# Shaping an antibody interface against a DUF4258 protein

The target is a bacterial DUF4258 domain-containing protein: MSGLTFTSILWDRDDDPEGNVPHIARHNVTTEEVEDVFKKPTGTGTSRSSGRPIVFGDTRAGRHIMVAYEGIDASTAYPITAYEVRKRRRP

The starting binder is an antibody Fv: VH: EVQLVESGAEVKKPGSSVKVSCKASGYIFNTRAIHWVRQAPGQGLEWMGGIYPIKDKIYYAQKFQGRVTITADESTSTAYMELSSLRSEDTAVYYCARQLIGSSGALAVWGQGTTVTVSS VL: QSALTQPASVSGSLGQSVTISCTGTSSDFRGQSDVSWYQQHPGKAPNLMIYEFHRSPGVSNRFSGSKSGNTASLTISGLQAEDEADYYCSSSTSNYNPVFGGGTKLTVL

The predicted pose of the binder on its target:
């Protein structure tokens, strides 16, 4: 189990068209699903193309979600983007 | 509601310096990069540099290296660009702009622009 | 790095469509959706219209972006008088710093 210890997730205002909520929603991922991933991560990594940290997890509906984020500080994550991904890609 | 408000127009003599401020509001200042872009009269957009607060990084365009200094003050949510050793060709409108979320490098929110005129 | 190349000017008649091109190198276009487009009216700051083939909030569906190889295109359909402006394409470096094209003046006839 990958250990990820963020205690809060920073969301821009819901009505901010330039914020992280609508950006993530373009991939049909909700803020609740992102929070589920951080609450019970199944894996972590680093994007080879951007260097951003990534976290994986499963939602209650069985979706496997990848979240790319920035650590604001040791306890706060700022989600950048998220996608549903296929579990079969795990070695 | 997200806004970048720049300091007022400046008239400067050759050889002097100018410092333009960019006050940000409506978002958490250190979550996004701020870039400086200038535009001389009748000319195109020219990137000068940018500051990335989370990454604690500052980048300068090669053309301006050594003459431009970009700083930020998180406590006042203000970015600054100082250009030294001014010449007449530095006459331009100077914009600050906030980088869009994600990896595109696009600039979504722009200040109103600060006109700097350099004349003898 | 390498400059993005745009035509200096294009023109079109009211109600017609125009396409503005933006040519770079493979390093300028690192992925499928790594180009953005700005509209600028005289005396105003640039306005982000298209990024990664998405329209910015409030931008008409008359504006669309595409890319083929090392050439990105902005297409404006149903031209209106207010579309007369300067248009800039942009890409980014690996550190996400902007790189601008030289700009294209669109004249609506």
């Amino acid at each position: 189990m990958s250990g990820l210890t963020f205690t809060s997730i920073l969301w821009d205002r819901d009505d901010d068209p330039e914020g992280n909520v609508p950006h993530i929603a373009r991939h049909n991922v909700t803020t609740e699903e992102v929070e589920d991933v951080f609450k019970k991560p199944t894996g972590t990594g680093t994007s080879r193309s951007s260097g951003r940290p990534i976290v994986f997890g499963d939602t209650r509906a069985g979706r496997h979600i990848m979240v790319a984020y920035e650590g604001i500080d040791a306890s706060t994550a700022y989600p950048i983007t998220a996608y549903e991904v296929r579990k079969r890609r795990r070695p | 509601e997200v806004q970048l408000v720049e300091s007022g127009a400046e008239v400067k003599k050759p050889g002097s310096s100018v410092k333009v401020s960019c006050k940000a509001s409506g978002y958490i200042f250190n979550t996004r990069a701020i870039h400086w872009v200038r535009q001389a009269p009748g000319q195109g957009l020219e990137w000068m540099g940018g500051i990335y607060p989370i990454k604690d990084k500052i980048y300068y365009a090669q053309k301006f290296q050594g003459r431009v200094t970009i700083t930020a003050d998180e406590s006042t949510s203000t970015a600054y660009m100082e250009l030294s050793s001014l010449r007449s060709e530095d006459t331009a409108v100077y914009y600050c702009a906030r980088q869009l979320i994600g990896s595109s490098g696009a600039l979504a929110v722009w200040g109103q622009g600060t006109t700097v005129t350099v004349s003898s | 790095q390498s400059a993005l190349t745009q035509p200096a000017s294009v023109s079109g008649s009211l109600g017609q469509s125009v396409t503005i091109s933006c040519t770079g190198t493979s390093s300028d276009f690192r992925g499928q959706s790594d180009v953005s487009w700005y509209q600028q009216h005289p005396g105003k700051a640039p306005n982000l219209m298209i990024y990664e083939f998405h329209r910015s909030p409030g931008v008409s569906n008359r504006f669309s972006g595409s890319k083929s190889g090392n050439t990105a295109s902005l297409t404006i359909s149903g031209l209106q008088a207010e579309d007369e402006a300067d248009y800039y394409c942009s890409s980014s470096t690996s550190n996400y710093n902007p790189v601008f094209g030289g700009g294209t003046k669109l004249t609506v006839l």

The site spans an acidic target loop (Asp12 to Glu18), helical residues Asn20, His23 and Arg26, and strands bearing Leu10, Arg52, Glu70, Ile72, Tyr78 and Ile80. The antibody meets it mainly through its heavy-chain binding loops, CDR-H1, CDR-H2 and CDR-H3. Numbering is sequential along each chain.

All structures and binding effects here are computed, not measured, and could be mistaken. Each candidate is built on and compared with the baseline, the best design so far.

## The acidic loop and its surroundings

In our computational screen, heavy-chain p.Arg32Asn with p.Gly102Asp is predicted to weaken binding. In the baseline, heavy-chain Arg32 forms a salt bridge with target Asp12 and hydrogen bonds to target Tyr78 and the Glu18 backbone, while the backbone of heavy-chain Gly102 bonds to target Arg52. Losing the arginine may be costly, but the candidate cannot be placed reliably, and neither swap is isolated.

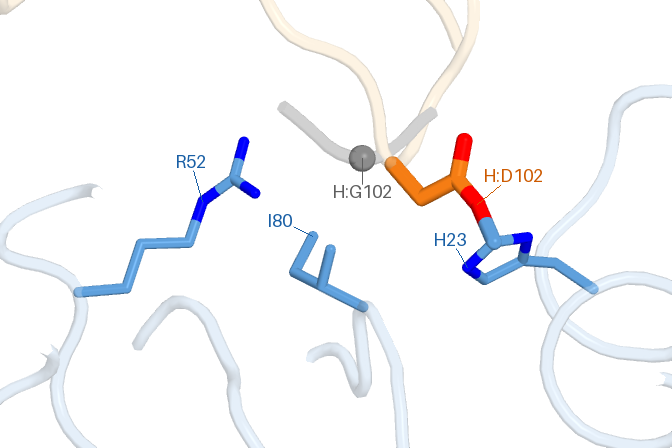
Heavy-chain p.Gly102Asp, with the old residue gray, the new one orange, and target His23, Arg52 and Ile80 blue. Each close-up shows one of several predicted models, with close polar atoms joined by dashes; some don't hold up in repeat predictions, and the text doesn't count them.

Taken on its own, heavy-chain p.Ala108Asp appears to disfavor binding in the model. This CDR-H3 alanine rests against target Glu18. The new arrangement is uncertain, but aspartate plausibly brings unwanted bulk and negative charge next to that glutamate.

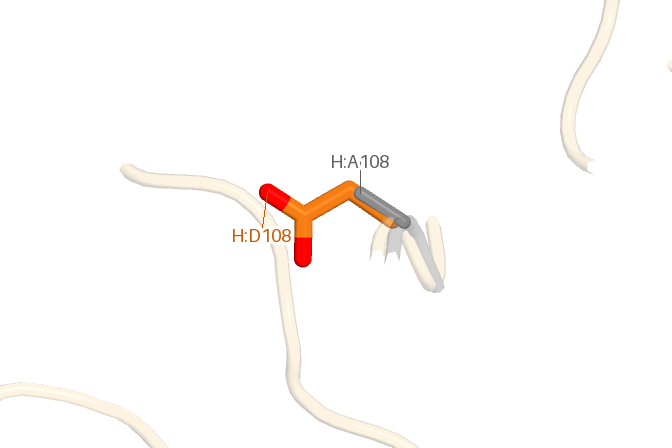
Heavy-chain p.Ala108Asp, with the old binder laid onto the new pose.

Consider heavy-chain p.Thr31Gln with light-chain p.Pro57Phe, which is expected to worsen binding. The threonine lies against target Tyr78 and the proline against target Pro17. Larger residues may fit poorly, though without a dependable structure the cause stays open.

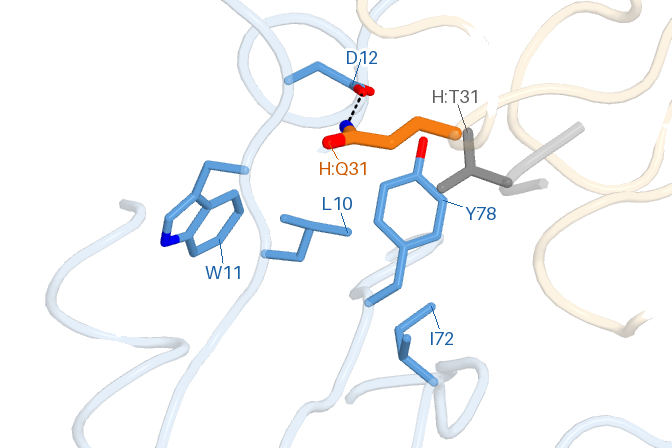
Heavy-chain p.Thr31Gln with target Leu10, Trp11, Asp12, Ile72 and Tyr78.

The candidate with heavy-chain p.Ile28Arg and p.Leu100Lys looks, by prediction, like a better binder than the baseline. Heavy-chain Arg28 touches target Leu10, as the isoleucine does. Heavy-chain Lys100 turns simple packing against target Glu18 into a salt bridge. That charge pairing is an attractive explanation, although the gain belongs to the pair. Both swaps enter the baseline.

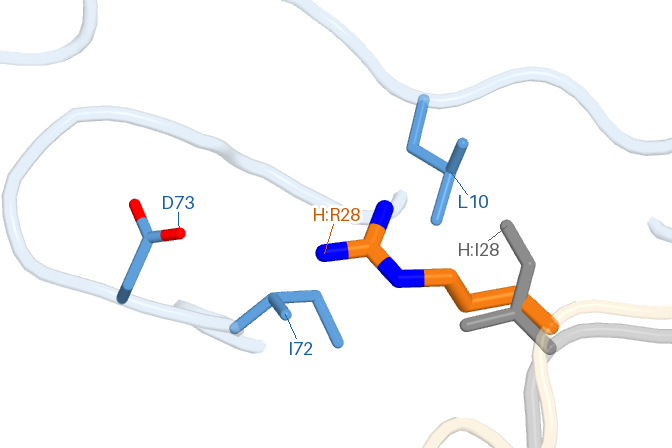
Heavy-chain p.Ile28Arg with target Leu10, Ile72 and Asp73.

On this background, heavy-chain p.Ala108Asp yields a binder predicted to grip the target far less firmly. Again the alanine's contact with target Glu18 gives way to an uncertain placement. The added positive charges apparently do not make an acid acceptable here, so alanine stays.

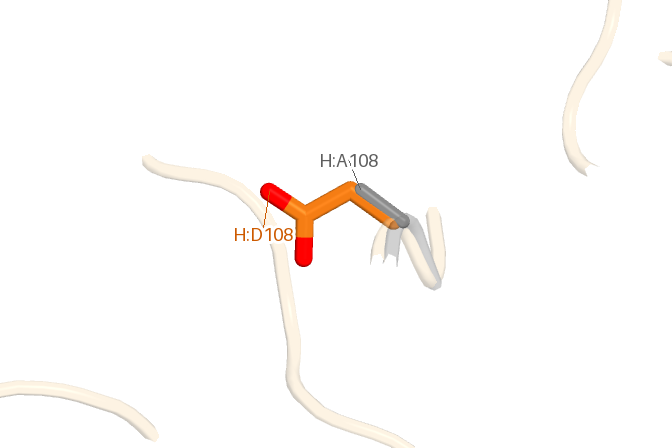
Heavy-chain p.Ala108Asp, with the old binder superimposed on the new pose.

## Where the helix meets the strands

The candidate combining heavy-chain p.Lys55Tyr and p.Ile101Leu with light-chain p.Ser92Ala is computed to bind far worse. In the baseline, neither the lysine nor the serine holds a steady target contact, whereas heavy-chain Ile101 nestles among target Asn20, His23, Tyr78 and Ile80. That makes its replacement a suspect, but no reliable structure emerges to show why.

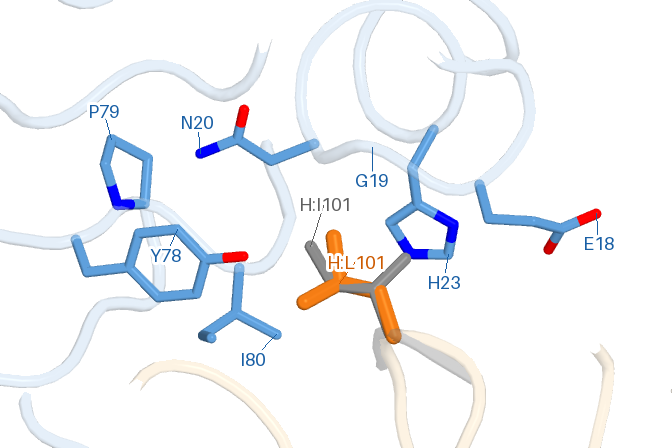
Heavy-chain p.Ile101Leu with target Glu18, Gly19, Asn20, His23, Tyr78, Pro79 and Ile80.

In our screen, heavy-chain p.Lys55Tyr and p.Ile101Leu, without the light-chain swap, are predicted to weaken binding greatly. The placement is again uncertain, so the serine swap is not needed for the loss. Leucine branches farther from the backbone than isoleucine and may fit this surface badly, but the tyrosine could also be responsible.

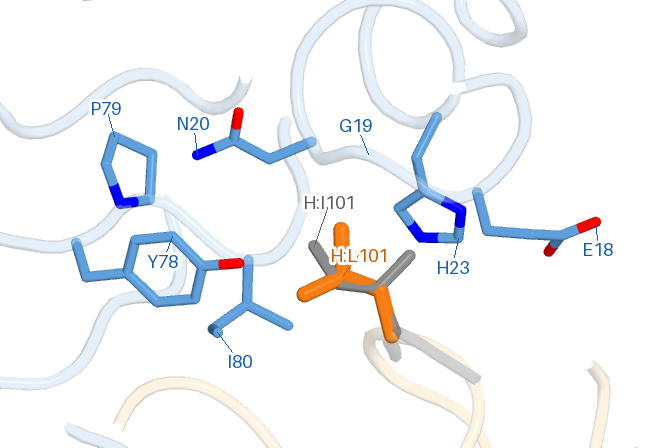
Heavy-chain p.Ile101Leu among target Glu18, Gly19, Asn20, His23, Tyr78, Pro79 and Ile80.

Taken together, heavy-chain p.Ile54Leu, p.Ile101Leu and p.Ser103Thr appear to disfavor binding strongly in the model. Besides position 101, they alter an isoleucine lying against target Glu70 and Ile72 and a serine that hydrogen bonds to target Arg52. The new contacts cannot be trusted. Heavy-chain Leu101 recurs in these large losses, which suggests, without proving, that side-chain shape matters there.

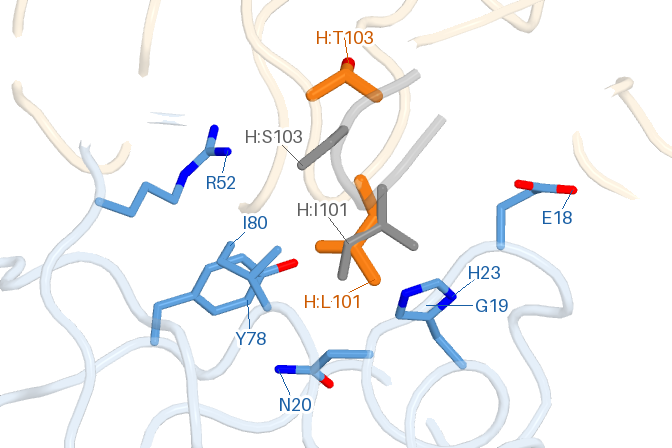
Heavy-chain p.Ile101Leu and p.Ser103Thr with target Glu18, Gly19, Asn20, His23, Arg52, Tyr78 and Ile80.

Consider heavy-chain p.Asn30Ile, p.Ile54Leu and p.Gly102Asp, which together are expected to improve binding. Heavy-chain Ile30 settles against target Ile72, which the asparagine only grazes, and heavy-chain Leu54 preserves the contacts with target Glu70 and Ile72.

Where glycine offers a backbone hydrogen bond to target Arg52, heavy-chain Asp102 makes a salt bridge. It also hydrogen bonds to target His23 and lies against His23, Ile80 and Thr81, although heavy-chain Ser103 loses its bond to target Arg52. All three swaps join the baseline. Two of them appear in earlier losing candidates, so a combination's result is no verdict on each member.

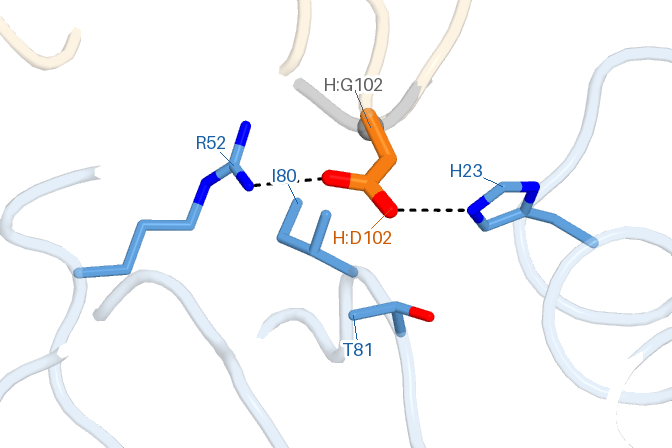
Heavy-chain p.Gly102Asp with target His23, Arg52, Ile80 and Thr81.

## The surface facing CDR-H1 and CDR-H2

The candidate with heavy-chain p.Gly26Ala and p.Arg32Thr plus light-chain p.Tyr51Trp looks like a worse binder in the calculation. Heavy-chain position 26 still only brushes target Arg13. The threonine keeps none of the arginine's bonds to target Asp12, Glu18 and Tyr78, and the tryptophan drops the tyrosine's hydrogen bond to target Arg26. Other light-chain contacts with target Arg26 and Pro17 also go. New heavy-chain contacts along the acidic loop apparently fail to compensate.

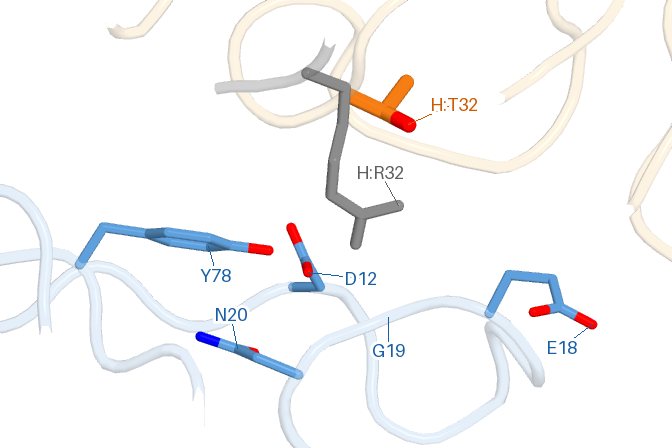
Heavy-chain p.Arg32Thr with target Asp12, Glu18, Gly19, Asn20 and Tyr78.

Combining heavy-chain p.Thr31Leu and p.Arg98Gly with light-chain p.Tyr96Thr yields a binder predicted to grip far less firmly. In the baseline, the threonine meets target Tyr78, the arginine skims target Asp16 and Glu18, and the tyrosine grazes target Ser49. Crowding at the first site or lost charge at the second could contribute, but the candidate's placement is too uncertain to tell.

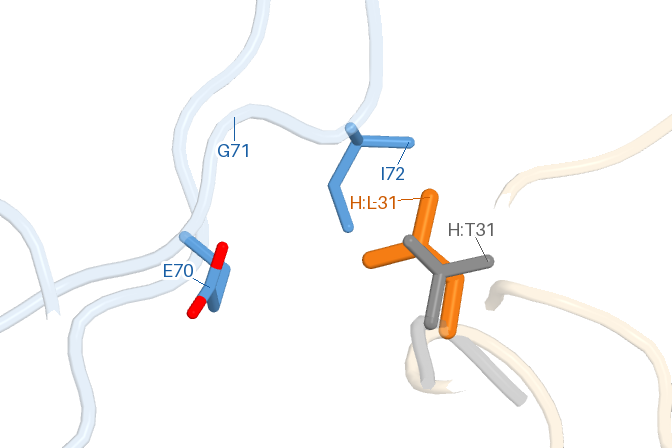
Heavy-chain p.Thr31Leu with target Glu70, Gly71 and Ile72, the old binder overlaid on the new pose.

The heavy-chain p.Leu54Asp candidate is computed to bind far worse. Leucine lies against target Glu70 and Ile72, whereas aspartate puts a negative charge close to Glu70. Since this swap stands alone, repulsion and the loss of a hydrophobic surface, which isoleucine and leucine both supply, are reasonable inferences.

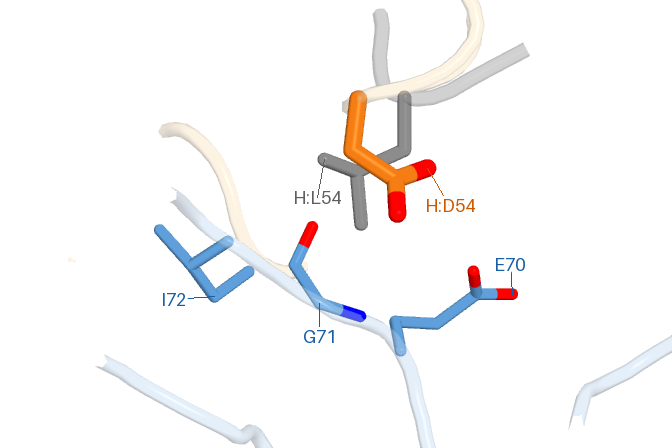
Heavy-chain p.Leu54Asp with target Glu70, Gly71 and Ile72.

In our screen, heavy-chain p.Arg28Asn with p.Ala108Lys is predicted to weaken binding. The new residues still touch target Leu10 and Glu18, respectively, but the lysine gains no salt bridge. Meanwhile, heavy-chain Ile101 loses target Tyr78 and Ile80, and light-chain His54 loses its hydrogen bond to target Arg26. The cost may therefore lie away from the swapped positions.

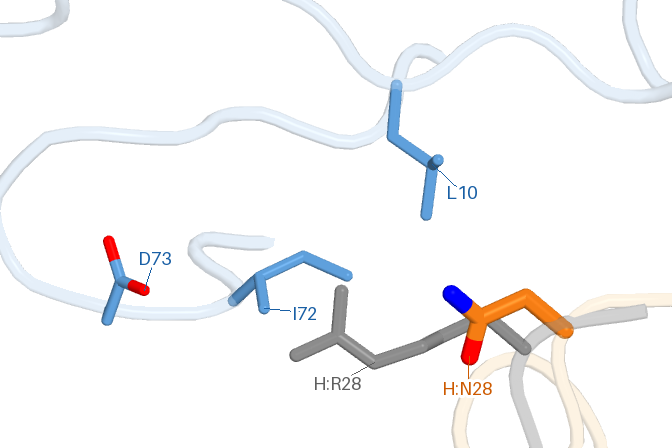
Heavy-chain p.Arg28Asn with target Leu10, Ile72 and Asp73.

## CDR-H3 and its neighbors

Taken together, heavy-chain p.Arg98Lys, p.Asp102Gly and p.Ala108Gly appear to disfavor binding in the model. Heavy-chain Lys98 gains a salt bridge with target Glu18, which heavy-chain Gly108 now scarcely reaches. The aspartate's network shrinks to a backbone hydrogen bond with target Arg52. CDR-H1 gains bonds to target Trp11, Asp12 and Asp16 but loses its bond to Tyr78. The losses seem to outweigh the gains.

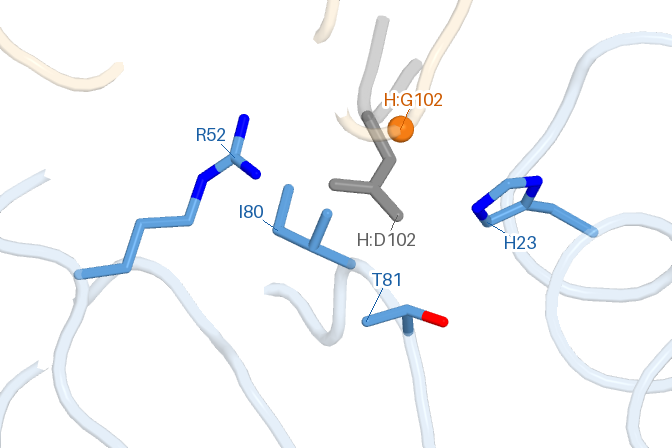
Heavy-chain p.Asp102Gly with target His23, Arg52, Ile80 and Thr81.

Consider heavy-chain p.Asp102Asn and p.Val109Gly with light-chain p.Pro57Met, which are expected to worsen binding greatly. Asparagine keeps the aspartate's packing but offers target Arg52 a hydrogen bond in place of the salt bridge. Glycine loses the valine's faint contact with target Glu18, while methionine still meets target Pro17. The missing charge may matter, though adding glycine and removing proline could also loosen the loops.

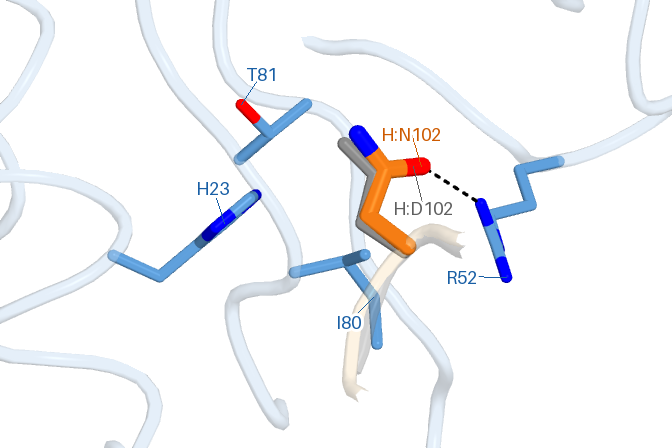
Heavy-chain p.Asp102Asn with target His23, Arg52, Ile80 and Thr81.

The candidate with heavy-chain p.Thr31Ser and p.Asp102Gly looks, by prediction, like a far worse binder than the baseline. Serine keeps the contact with target Tyr78 and adds a hydrogen bond to Asp12, but glycine hardly reaches target His23, Arg52 and Ile80. The antibody shifts, and light-chain Tyr51 and His54 both lose their bonds to target Arg26. This fits a role for the aspartate as an anchor.

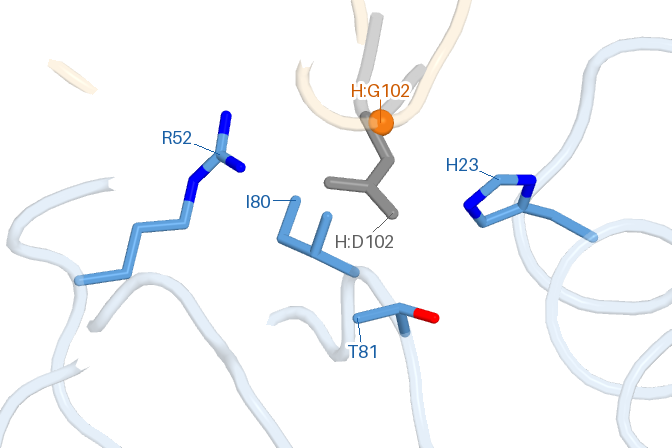
Heavy-chain p.Asp102Gly beside target His23, Arg52, Ile80 and Thr81.

Heavy-chain p.Leu107Met yields a binder predicted to grip the target far more firmly than the baseline. Neither residue touches the target steadily. Elsewhere, heavy-chain Ile101 loses contact with target Tyr78, and light-chain Tyr51 loses its bond to target Arg26, so the contacts do not explain the gain. Methionine might help CDR-H3 settle into shape, but that is conjecture. The swap is kept.

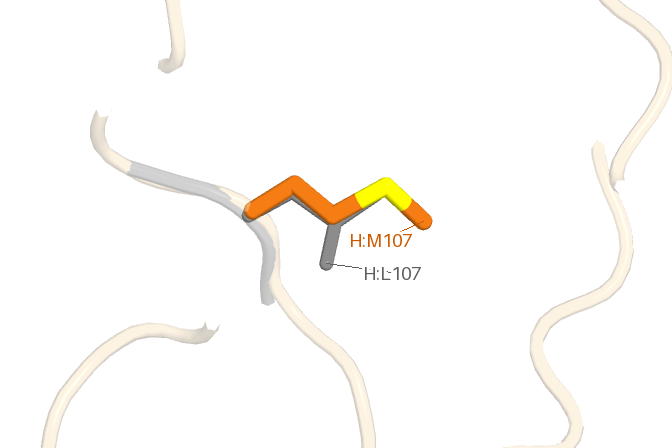
A close-up of heavy-chain p.Leu107Met.

## The whole interface

The best design overall is: VH: EVQLVESGAEVKKPGSSVKVSCKASGYRFITRAIHWVRQAPGQGLEWMGGIYPLKDKIYYAQKFQGRVTITADESTSTAYMELSSLRSEDTAVYYCARQKIDSSGAMAVWGQGTTVTVSS VL: QSALTQPASVSGSLGQSVTISCTGTSSDFRGQSDVSWYQQHPGKAPNLMIYEFHRSPGVSNRFSGSKSGNTASLTISGLQAEDEADYYCSSSTSNYNPVFGGGTKLTVL

It carries heavy-chain p.Ile28Arg, p.Asn30Ile, p.Ile54Leu, p.Leu100Lys, p.Gly102Asp and p.Leu107Met. It is predicted to bind far better than the start, and its interface is modelled with confidence.

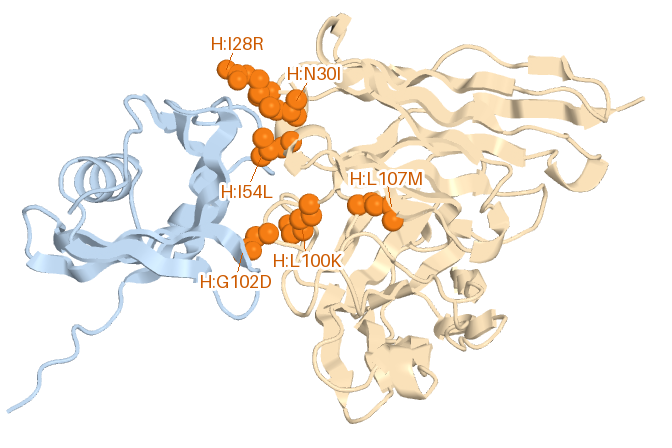
The final complex, with the target pale blue, the binder pale orange and side chains that differ from the start as orange spheres.

The predictions favor positive side chains facing the acidic loop: heavy-chain Arg32, Arg98 and Lys100 pair with target Asp12, Asp16 and Glu18, respectively, although Lys100 also sits near the like-charged target Arg26. Heavy-chain Lys55 similarly pairs with target Glu70. At heavy-chain position 102 they favor an acid, reaching target Arg52 and His23.

Between these charges, they favor well-fitted packing: heavy-chain Ile30 and Leu54 against target Ile72, heavy-chain Ile101 against target Asn20, His23 and Ile80, and heavy-chain Arg28, Thr31 and the small Ala108 against target Leu10, Tyr78 and Glu18, respectively. Light-chain His54 and Pro57 add support at target Arg26 and Pro17. Methionine is favored at heavy-chain position 107 despite having no steady target contact.

The clearest things to avoid, each predicted from a single swap, are aspartates at heavy-chain positions 54 and 108, both beside target glutamates. Less directly, because the evidence comes from combined swaps, the predictions argue against replacing heavy-chain Arg32, Ile101 or Asp102, or enlarging heavy-chain Thr31.